Side-chain changes in a minibinder against a PTS glucose-subfamily IIA component

The starting design was a 78-residue minibinder that laid two helices against its target, the IIA component of a glucose-subfamily PTS system from Actinomycetaceae. All structures and binding outcomes described here were predicted by computer, not measured.

Target sequence: MLEVCSPLSGTIIALEDVDDPVLAQGIVGSGIAVAPVEERWHDVVCPTDGKLLKVHPHAFIVFCPSGIGILVHLGIDTVKLRGKGFEVLKAEGDTVHKGEAIVRWDSAVTKEAGLSTSVSVIACDLPAEMLTMHTSPGNSIAREDHLYTVKSG

Starting binder: DKEKEIEFLLELFLNIKKRLKEYEKKKGVKIDYESLPTFYFLFAIILDIAKVYENKDDNYKEMDEDLLEDYKKILKIF

The predicted pose of the binder on its target:
Amino acid sequence: MLEVCSPLSGTIIALEDVDDPVLAQGIVGSGIAVAPVEERWHDVVCPTDGKLLKVHPHAFIVFCPSGIGILVHLGIDTVKLRGKGFEVLKAEGDTVHKGEAIVRWDSAVTKEAGLSTSVSVIACDLPAEMLTMHTSPGNSIAREDHLYTVKSG
Amino acid sequence: DKEKEIEFLLELFLNIKKRLKEYEKKKGVKIDYESLPTFYFLFAIILDIAKVYENKDDNYKEMDEDLLEDYKKILKIF
């Protein structure tokens, strides 16, 4: 069983309600989304223990020992910002633990560009039935609080 | 284990492509991949895999020839 925690504080959104069909329709995998609290700066933290397999200013993948990858994607279309408003704090290949800051995000830059700040937390390649949700859309979530558990063999 | 990491990324990419094609068929639409919000992230993953295989890292040069060939096929599809 793999526990996946929120990378930041906010309000839970159903993943299917984010404005990106690749994220919303389970094309990457299943998960949950978070609308960040109304603050400018966010320390975006690692949602579970693992290895930082990929890190870009707006998104990263934590690869767990079990072979599960967790994608954290900050906002919608934020790759188009080309890193503006994001500070990467870790390197690819780093061993990372839940709660470690990975990216420092000035979300005002995202909003000023007219882009959504919805954050997606996706268990890559896994269908919804492999996840046990510990929260529901509309609920508040604190950074590092439990989002869902990935069932494992 | 770098081999498992590459395999994970490759399988993720293949499955994303498959699910995108299934979505297009189900909805009767043609997706403009360059306009998708996540396209550049997915493309960056593919390019990073390509750079690993092309950088003449001895560990990656000795990886399974079948895996390398599958990766090349994926690049041709996109």
């Amino acid at each position: 069983m793999l526990e996946v925690c929120s990378p930041l504080s906010g309000t839970i959104i159903a993943l299917e309600d984010v404005d990106d069909p690749v994220l919303a329709q389970g094309i990457v995998g299943s998960g949950i989304a978070v609308a960040p609290v109304e603050e400018r700066w966010h320390d975006v933290v690692c949602p579970t223990d693992g290895k930082l397999l990929k890190v870009h200013p707006h998104a990263f993948i934590v690869f767990c020992p079990s072979g599960i990858g967790i994608l954290v994607h900050l906002g919608i279309d934020t790759v188009k910002l080309r890193g503006k408003g994001f500070e990467v704090l870790k390197a690819e290949g780093d061993t990372v633990h839940k709660g470690e800051a990975i990216v420092r995000w000035d979300s005002a830059v995202t909003k000023e560009a007219g882009l959504s700040t919805s954050v997606s937390v996706i268990a890559c390649d896994l269908p919804a039935e492999m996840l046990t949700m510990h929260t529901s859309p509309g609920n508040s979530i604190a950074r590092e609080d439990h989002l869902y558990t990935v069932k494992s063999g | 284990d770098k081999e498992k990491e590459i395999e994970f990324l490759l399988e993720l990419f293949l499955n994303i492509k498959k699910r995108l094609k299934e979505y297009e068929k189900k909805k009767g639409v043609k997706i403009d991949y360059e306009s998708l919000p996540t396209f550049y992230f997915l493309f960056a993953i593919i390019l990073d895999i390509a750079k690993v295989y092309e950088n003449k890292d001895d560990n990656y040069k000795e990886m399974d020839e079948d895996l390398l060939e599958d990766y090349k096929k994926i690049l041709k599809i996109f």

On binder helix 1, E5 formed a salt bridge with target K51, while F8, L9 and L12 covered a patch around target L53, F63 and C124. Binder N15 and R19 engaged target D125, and I16, R19, L20 and Y23 surrounded target I27. In the binder's connecting loop, L36 touched target V22. Helix 2 set P37 against target D20 and D77, and F41 against target H56, A59, I61 and L71. Each mutant was made from, and compared with, the best design so far, called the incumbent.

1. L36N+P37S+I45H+N55G was predicted to bind more tightly than the starting design. N36 kept the leucine's contact with target V22 and added a hydrogen bond to target D20. Where proline had only packed, S37 hydrogen-bonded to target H58, H73 and the V79 backbone. H45 reached target K54, while position 55 stayed off the interface. Satisfying the target's polar groups plausibly helped, though no change was isolated. This mutant became the incumbent.

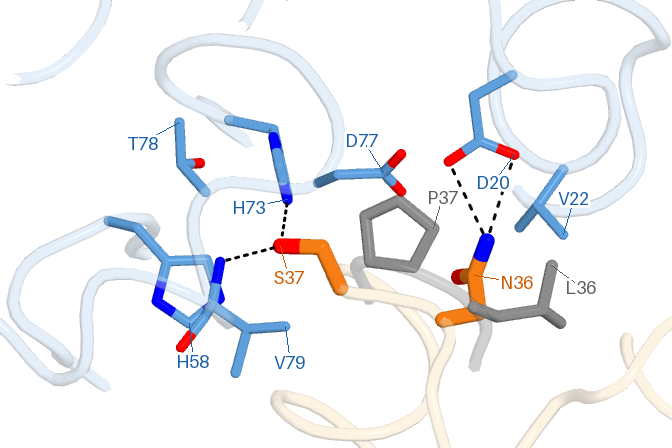
P37S and L36N near target D20, H58, H73 and V79, with the old binder laid onto the new pose, old side chains gray, new ones orange and target residues blue. Dashes in these pictures mark polar contacts in a single prediction; only those that persist from model to model count as bonds in the text.

2. N15R+I16T came out level in the prediction and was not kept. R15 exchanged a hydrogen bond to target D125 for a salt bridge, and T16 touched target I27 and V28 as isoleucine had. Threonine shares isoleucine's branched shape, which may explain the preserved packing.

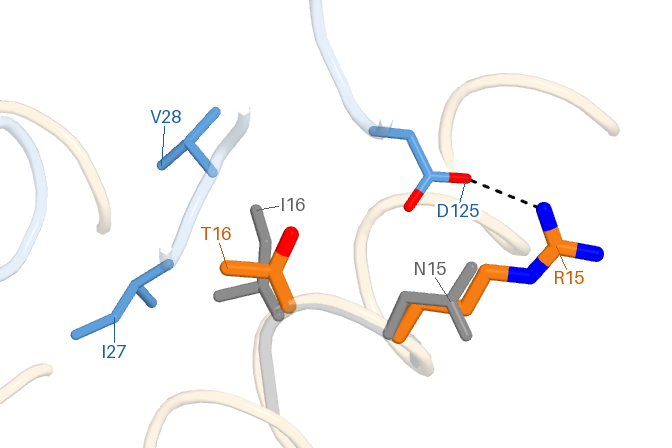
I16T and N15R beside target I27, V28 and D125.

3. L12H+S35M+S37Q+F41S was strongly disfavored by the calculation. F41 had lain across target K54 to H56, A59 to I61 and L71, whereas S41 made only a backbone hydrogen bond to H56. Q37 lost the serine's hydrogen bonds, and M35 found no lasting partner. The losses on helix 2 probably outweighed a new bond from H12 to target D125.

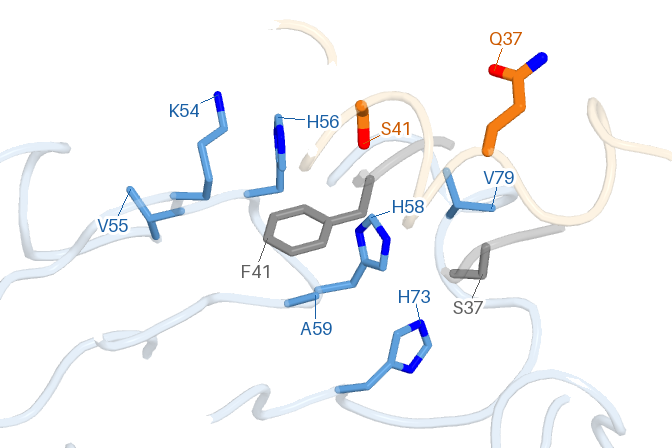
F41S and S37Q with target H56, H58, A59, H73 and V79.

4. F8M+L42F was a poorer predicted binder than the incumbent. The F8 ring had spanned target L53, F63, G69 and C124, but methionine retained only F63. F42 gained packing against target V28, I61 and L71. A flexible chain may cover the F63 patch less well than a flat ring, although the extra bulk at 42 could also have cost something.

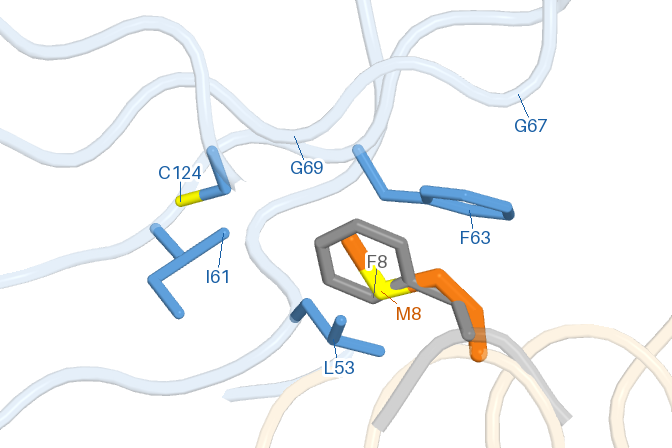
F8M with target L53, F63, G69 and C124.

5. I16K+R19K+Y23R+F39Y came out far behind in the prediction. The mutant could not be placed reliably, so only the old contacts offered clues. R19 had hydrogen-bonded to the backbone of target G26, I27 and V28 while pairing with D125, an arrangement lysine could hardly reproduce. New charges at 16 and 23 may also have suited the nonpolar target I27 poorly.

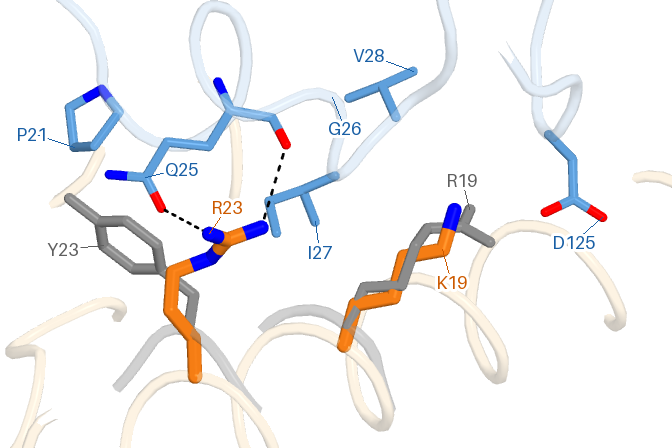
R19K and Y23R with target P21, Q25 to V28 and D125.

6. L9F+N15D left predicted binding about the same, and the incumbent stood. F9 extended the leucine's contact with target L53 to K54 and I61. D15 replaced a hydrogen bond to target D125 with a nearby like charge, and binder R19 lost some backbone bonds. A gain and a loss may have cancelled, or both may have been minor.

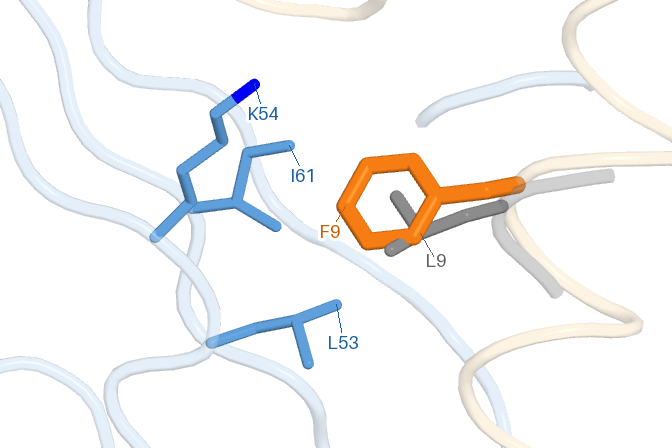
L9F beside target L53, K54 and I61.

7. L9Y+L12E+N36Q+S37T was predicted to bind far more weakly. No trustworthy arrangement of the complex emerged. L12 had rested on target C124 and D125, where glutamate would risk repulsion. The hydrogen bonds of N36 and S37 may also have depended on exact length and shape, making even conservative changes disruptive.

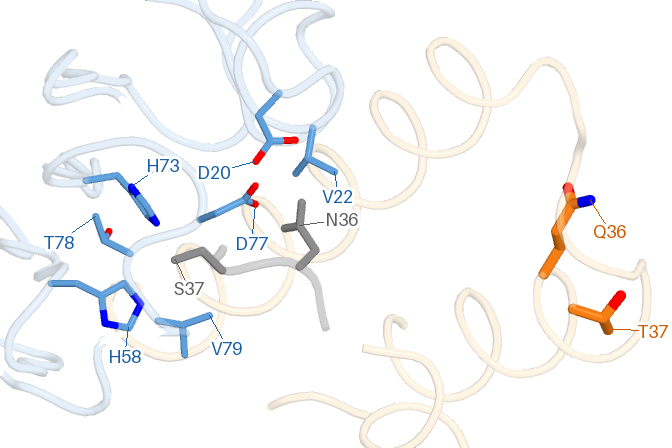
S37T and N36Q near target D20, H58, H73 and V79, with the mutant laid onto the earlier design's pose.

8. The calculation neither favored nor disfavored E5K+T38P, which was set aside. K5 lost the salt bridge to target K51 but still touched target L53. P38 added target D20 and H73 to the threonine's contacts with V22 and L23. Proline is often tolerated in a helix's first turn, and the salt bridge appeared dispensable in this combination.

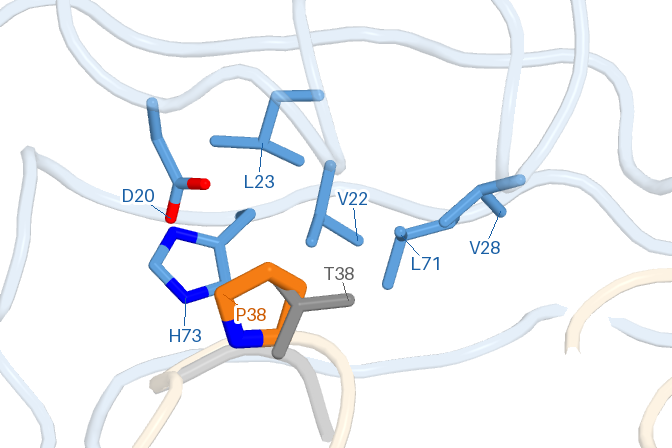
T38P with target D20, V22, L23 and H73.

9. T38P+H45L also tied with the incumbent in the prediction and did not replace it. P38 repeated its wider packing, again with the loss of the bond from the binder S37 backbone to target H58. L45 lay against target K54 as histidine had, suggesting that this contact did not need a polar ring.

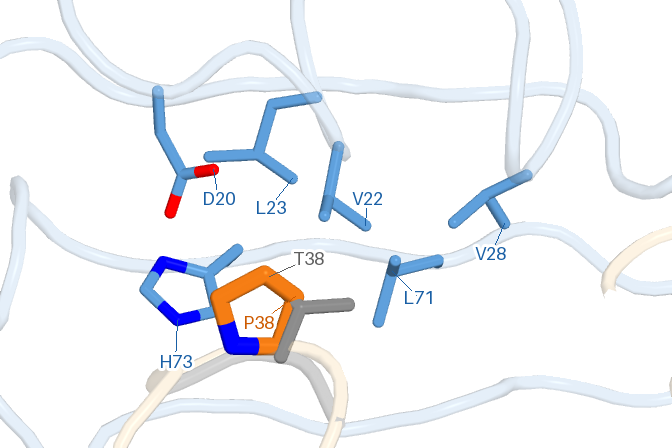
T38P amid target D20, V22, L23, V28, L71 and H73.

10. E11G+F39I was predicted to bind about as tightly, so the incumbent stayed. Position 11 only grazed target D125 before and after, and I39 preserved the phenylalanine's contact with target V22. A smaller hydrophobic side chain seemed sufficient there.

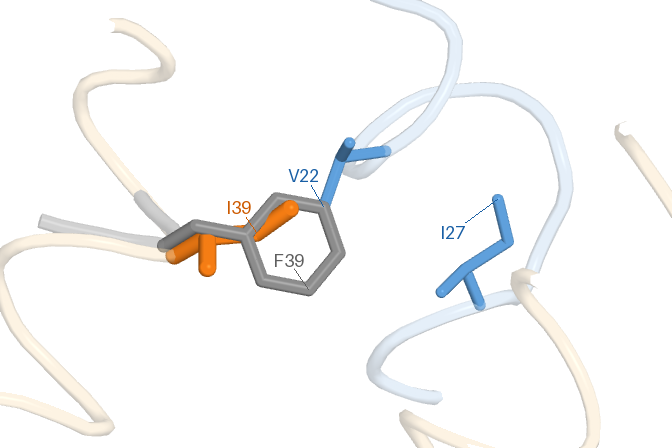
F39I beside target V22 and I27.

11. E5L+Y23L+S37R+H45W was a much poorer predicted binder. R37 rested on target V79 and K80 without the serine's hydrogen bonds, L23 let go of target P21 and I27, and L5 could not form the salt bridge to target K51. W45 made broad new contacts, including a hydrogen bond to target H56, but the whole binder moved. The larger side chains on helix 2 may have pushed it out of place.

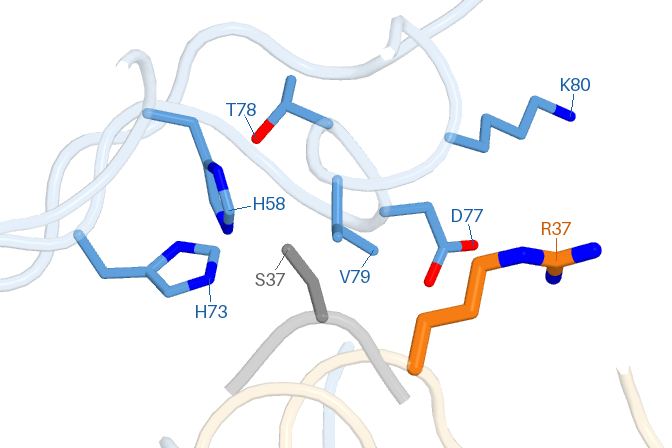
S37R with target H58, H73, V79 and K80.

12. L20Q+Y23K+F39D+F41Q fell far behind in the prediction. Q41 left the phenylalanine's site for target H58 and V79. Q20 and K23 still touched target I27, and D39 still touched target V22, but polar groups now faced nonpolar ones. Such contacts probably repaid little of the cost of shedding water.

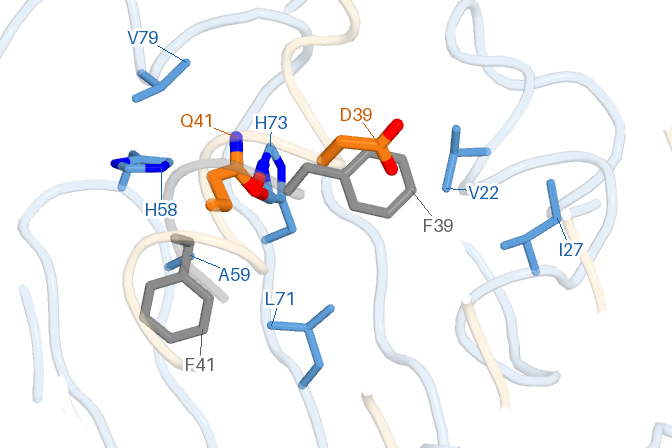
F41Q and F39D with target V22, H58, A59, L71 and V79.

13. The calculation strongly disfavored F8Y+L9F+R19P+Y23F. Y8 gained a hydrogen bond to the target G69 backbone and F9 broadened its packing, but F23 lost target I27. P19 gave up the arginine's backbone bonds and its salt bridge to target D125. Proline within helix 1 was a likely culprit, since it could also distort the helix.

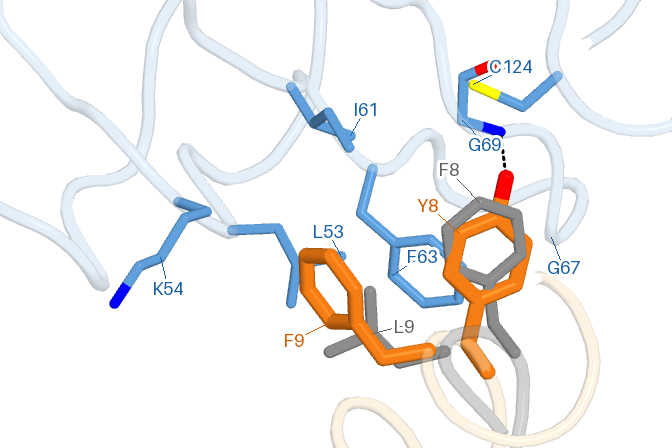
F8Y and L9F with target L53, K54, I61, F63 and G69.

14. E11Q+N15S made no appreciable difference to predicted binding and was not carried forward. Q11 remained at the fringe, and S15 kept the asparagine's hydrogen bond to target D125 with less packing. Position 15 again appeared permissive.

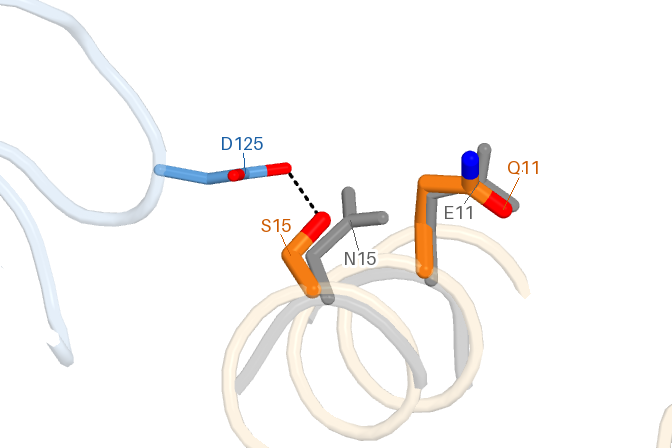
N15S and E11Q beside target D125.

15. N15H+L20F+N36T+F39I was predicted to bind more weakly. H15 and I39 preserved the earlier contacts, and F20 reached target V22 as well as I27. T36 lost both the hydrogen bond to target D20 and the contact with target V22. The shorter reach of threonine was a plausible cause, though the larger ring at 20 could not be excluded.

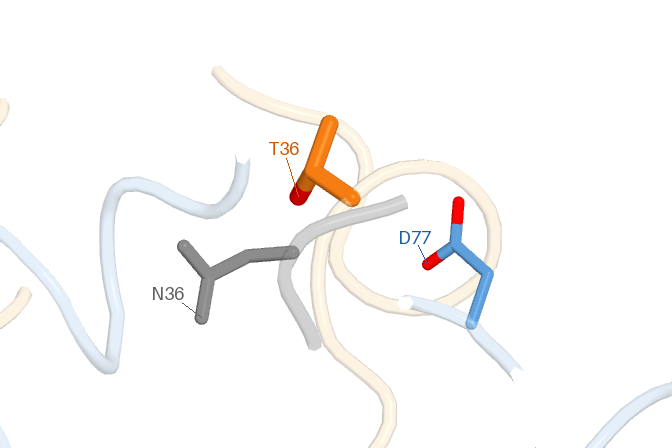
N36T with target D77, the old binder laid onto the new pose.

16. I16T+T38A came out ahead in the prediction and became the incumbent. T16 held on to target I27 and V28, while A38 kept target L23 and released V22. Binder L42 now settled against target V28 and L71, so the smaller side chains may have let helix 2 seat better. I16T had brought no gain alongside N15R, which pointed toward A38 or the pairing without settling the matter.

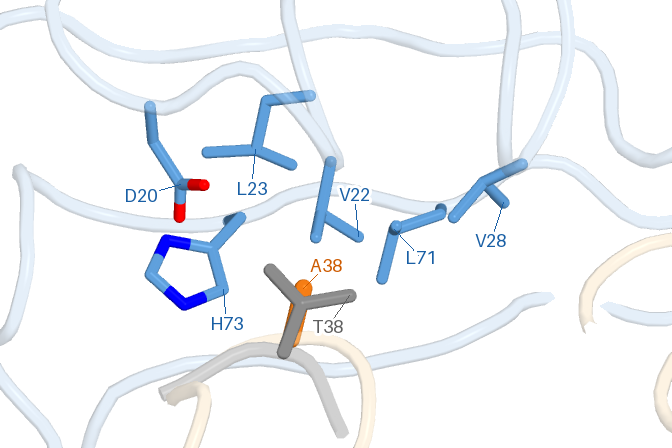
T38A with target V22, L23, V28 and L71.

17. L12Y+N15Y+R19V+F41N was heavily disfavored by the calculation against the new incumbent. Its position on the target was too uncertain to read contacts from. Valine could not supply the polar bonds of R19, nor asparagine the broad nonpolar face of F41, so both helices had probably lost an anchor.

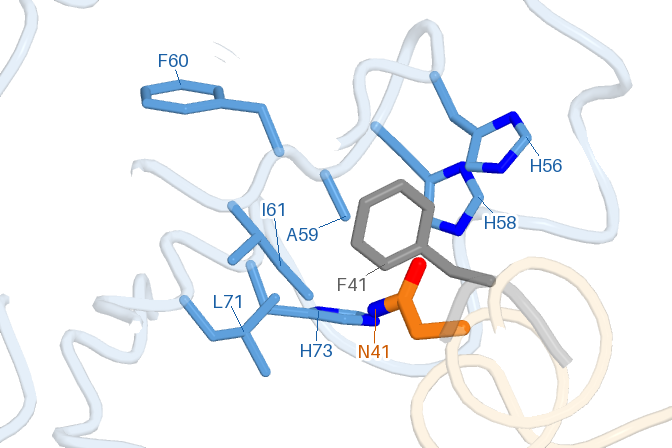
F41N with target H56, A59, F60, I61 and L71.

18. T16W+L42Y came out behind in the prediction. W16 gained hydrogen bonds to target D125 and the V28 backbone but lost target I27. Y42 made no lasting contact where leucine had touched target V28 and L71, and binder F8 slipped off target I61 and C124. Large rings near target V28 may have disturbed the surrounding fit.

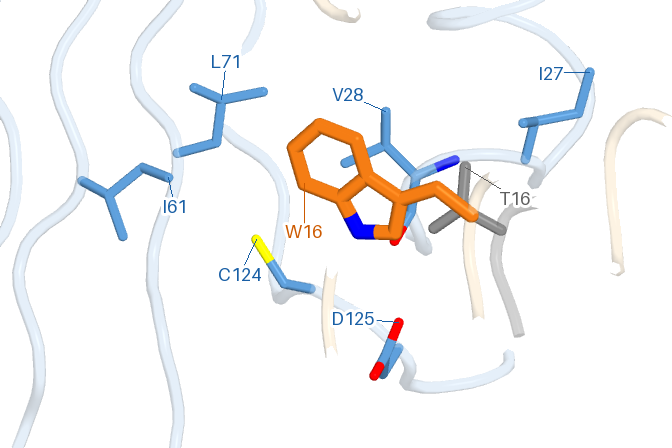
T16W with target I27, V28, L71 and D125.

19. E5D+L9E+L12I+H45F was predicted to bind much more weakly. D5 kept the salt bridge to target K51 but lost F63, E9 lost target K54, and I12 lost target D125. Although F45 reached target I61, the binder shifted and its F8 gave up some packing. Thinner coverage by helix 1, with a new charge against the nonpolar target L53, may have been responsible.

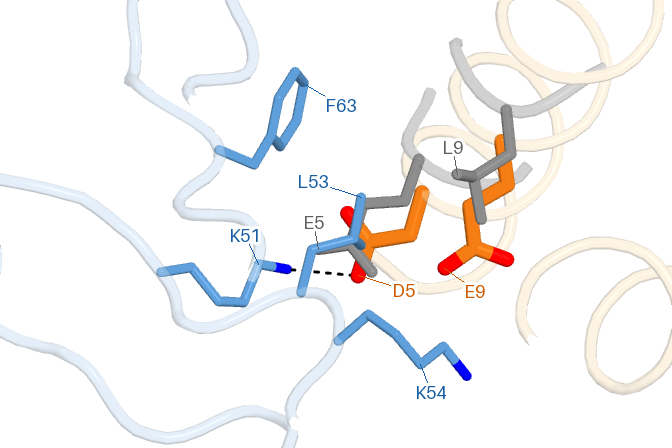
E5D and L9E with target K51, L53, K54 and F63.

The best design overall was mutant 16, which carried I16T+L36N+P37S+T38A+I45H+N55G. It was a far better predicted binder than the starting design, and its interface was modelled with confidence.

Final binder: DKEKEIEFLLELFLNTKKRLKEYEKKKGVKIDYESNSAFYFLFAHILDIAKVYEGKDDNYKEMDEDLLEDYKKILKIF

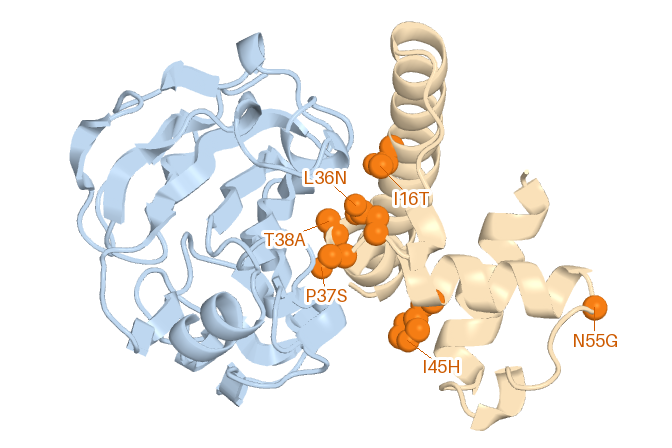
The whole final complex, with the target pale blue, the binder pale orange and side chains that differ from the start as orange spheres.

The predictions favored a binder with an aromatic F41 on the target strands around H56, I61 and L71, an R19 linking the target G26 to V28 backbone with D125, and a small, polar S37 bonding to target H58, H73 and V79. Support came from N36 at target D20, F8 and L12 on the patch around target F63 and C124, and Y23 at target P21 and I27. Every mutant that replaced one of these binder residues fell behind, but always with other changes present, so their individual importance remained an inference.

Between the anchors, the calculation favored modest side chains, with T16, A38 and L42 near target L23, V28 and L71. Binder positions 11 and 15 tolerated variety, and isoleucine at 39 and leucine at 45 were accepted. The combinations to avoid, by these predictions, were those that put polar residues at 41, larger ones at 37, anything tried in place of arginine at 19, bulky rings at 16 or 42, or new charges at 16, 23 and 39 facing the target's nonpolar I27 and V22.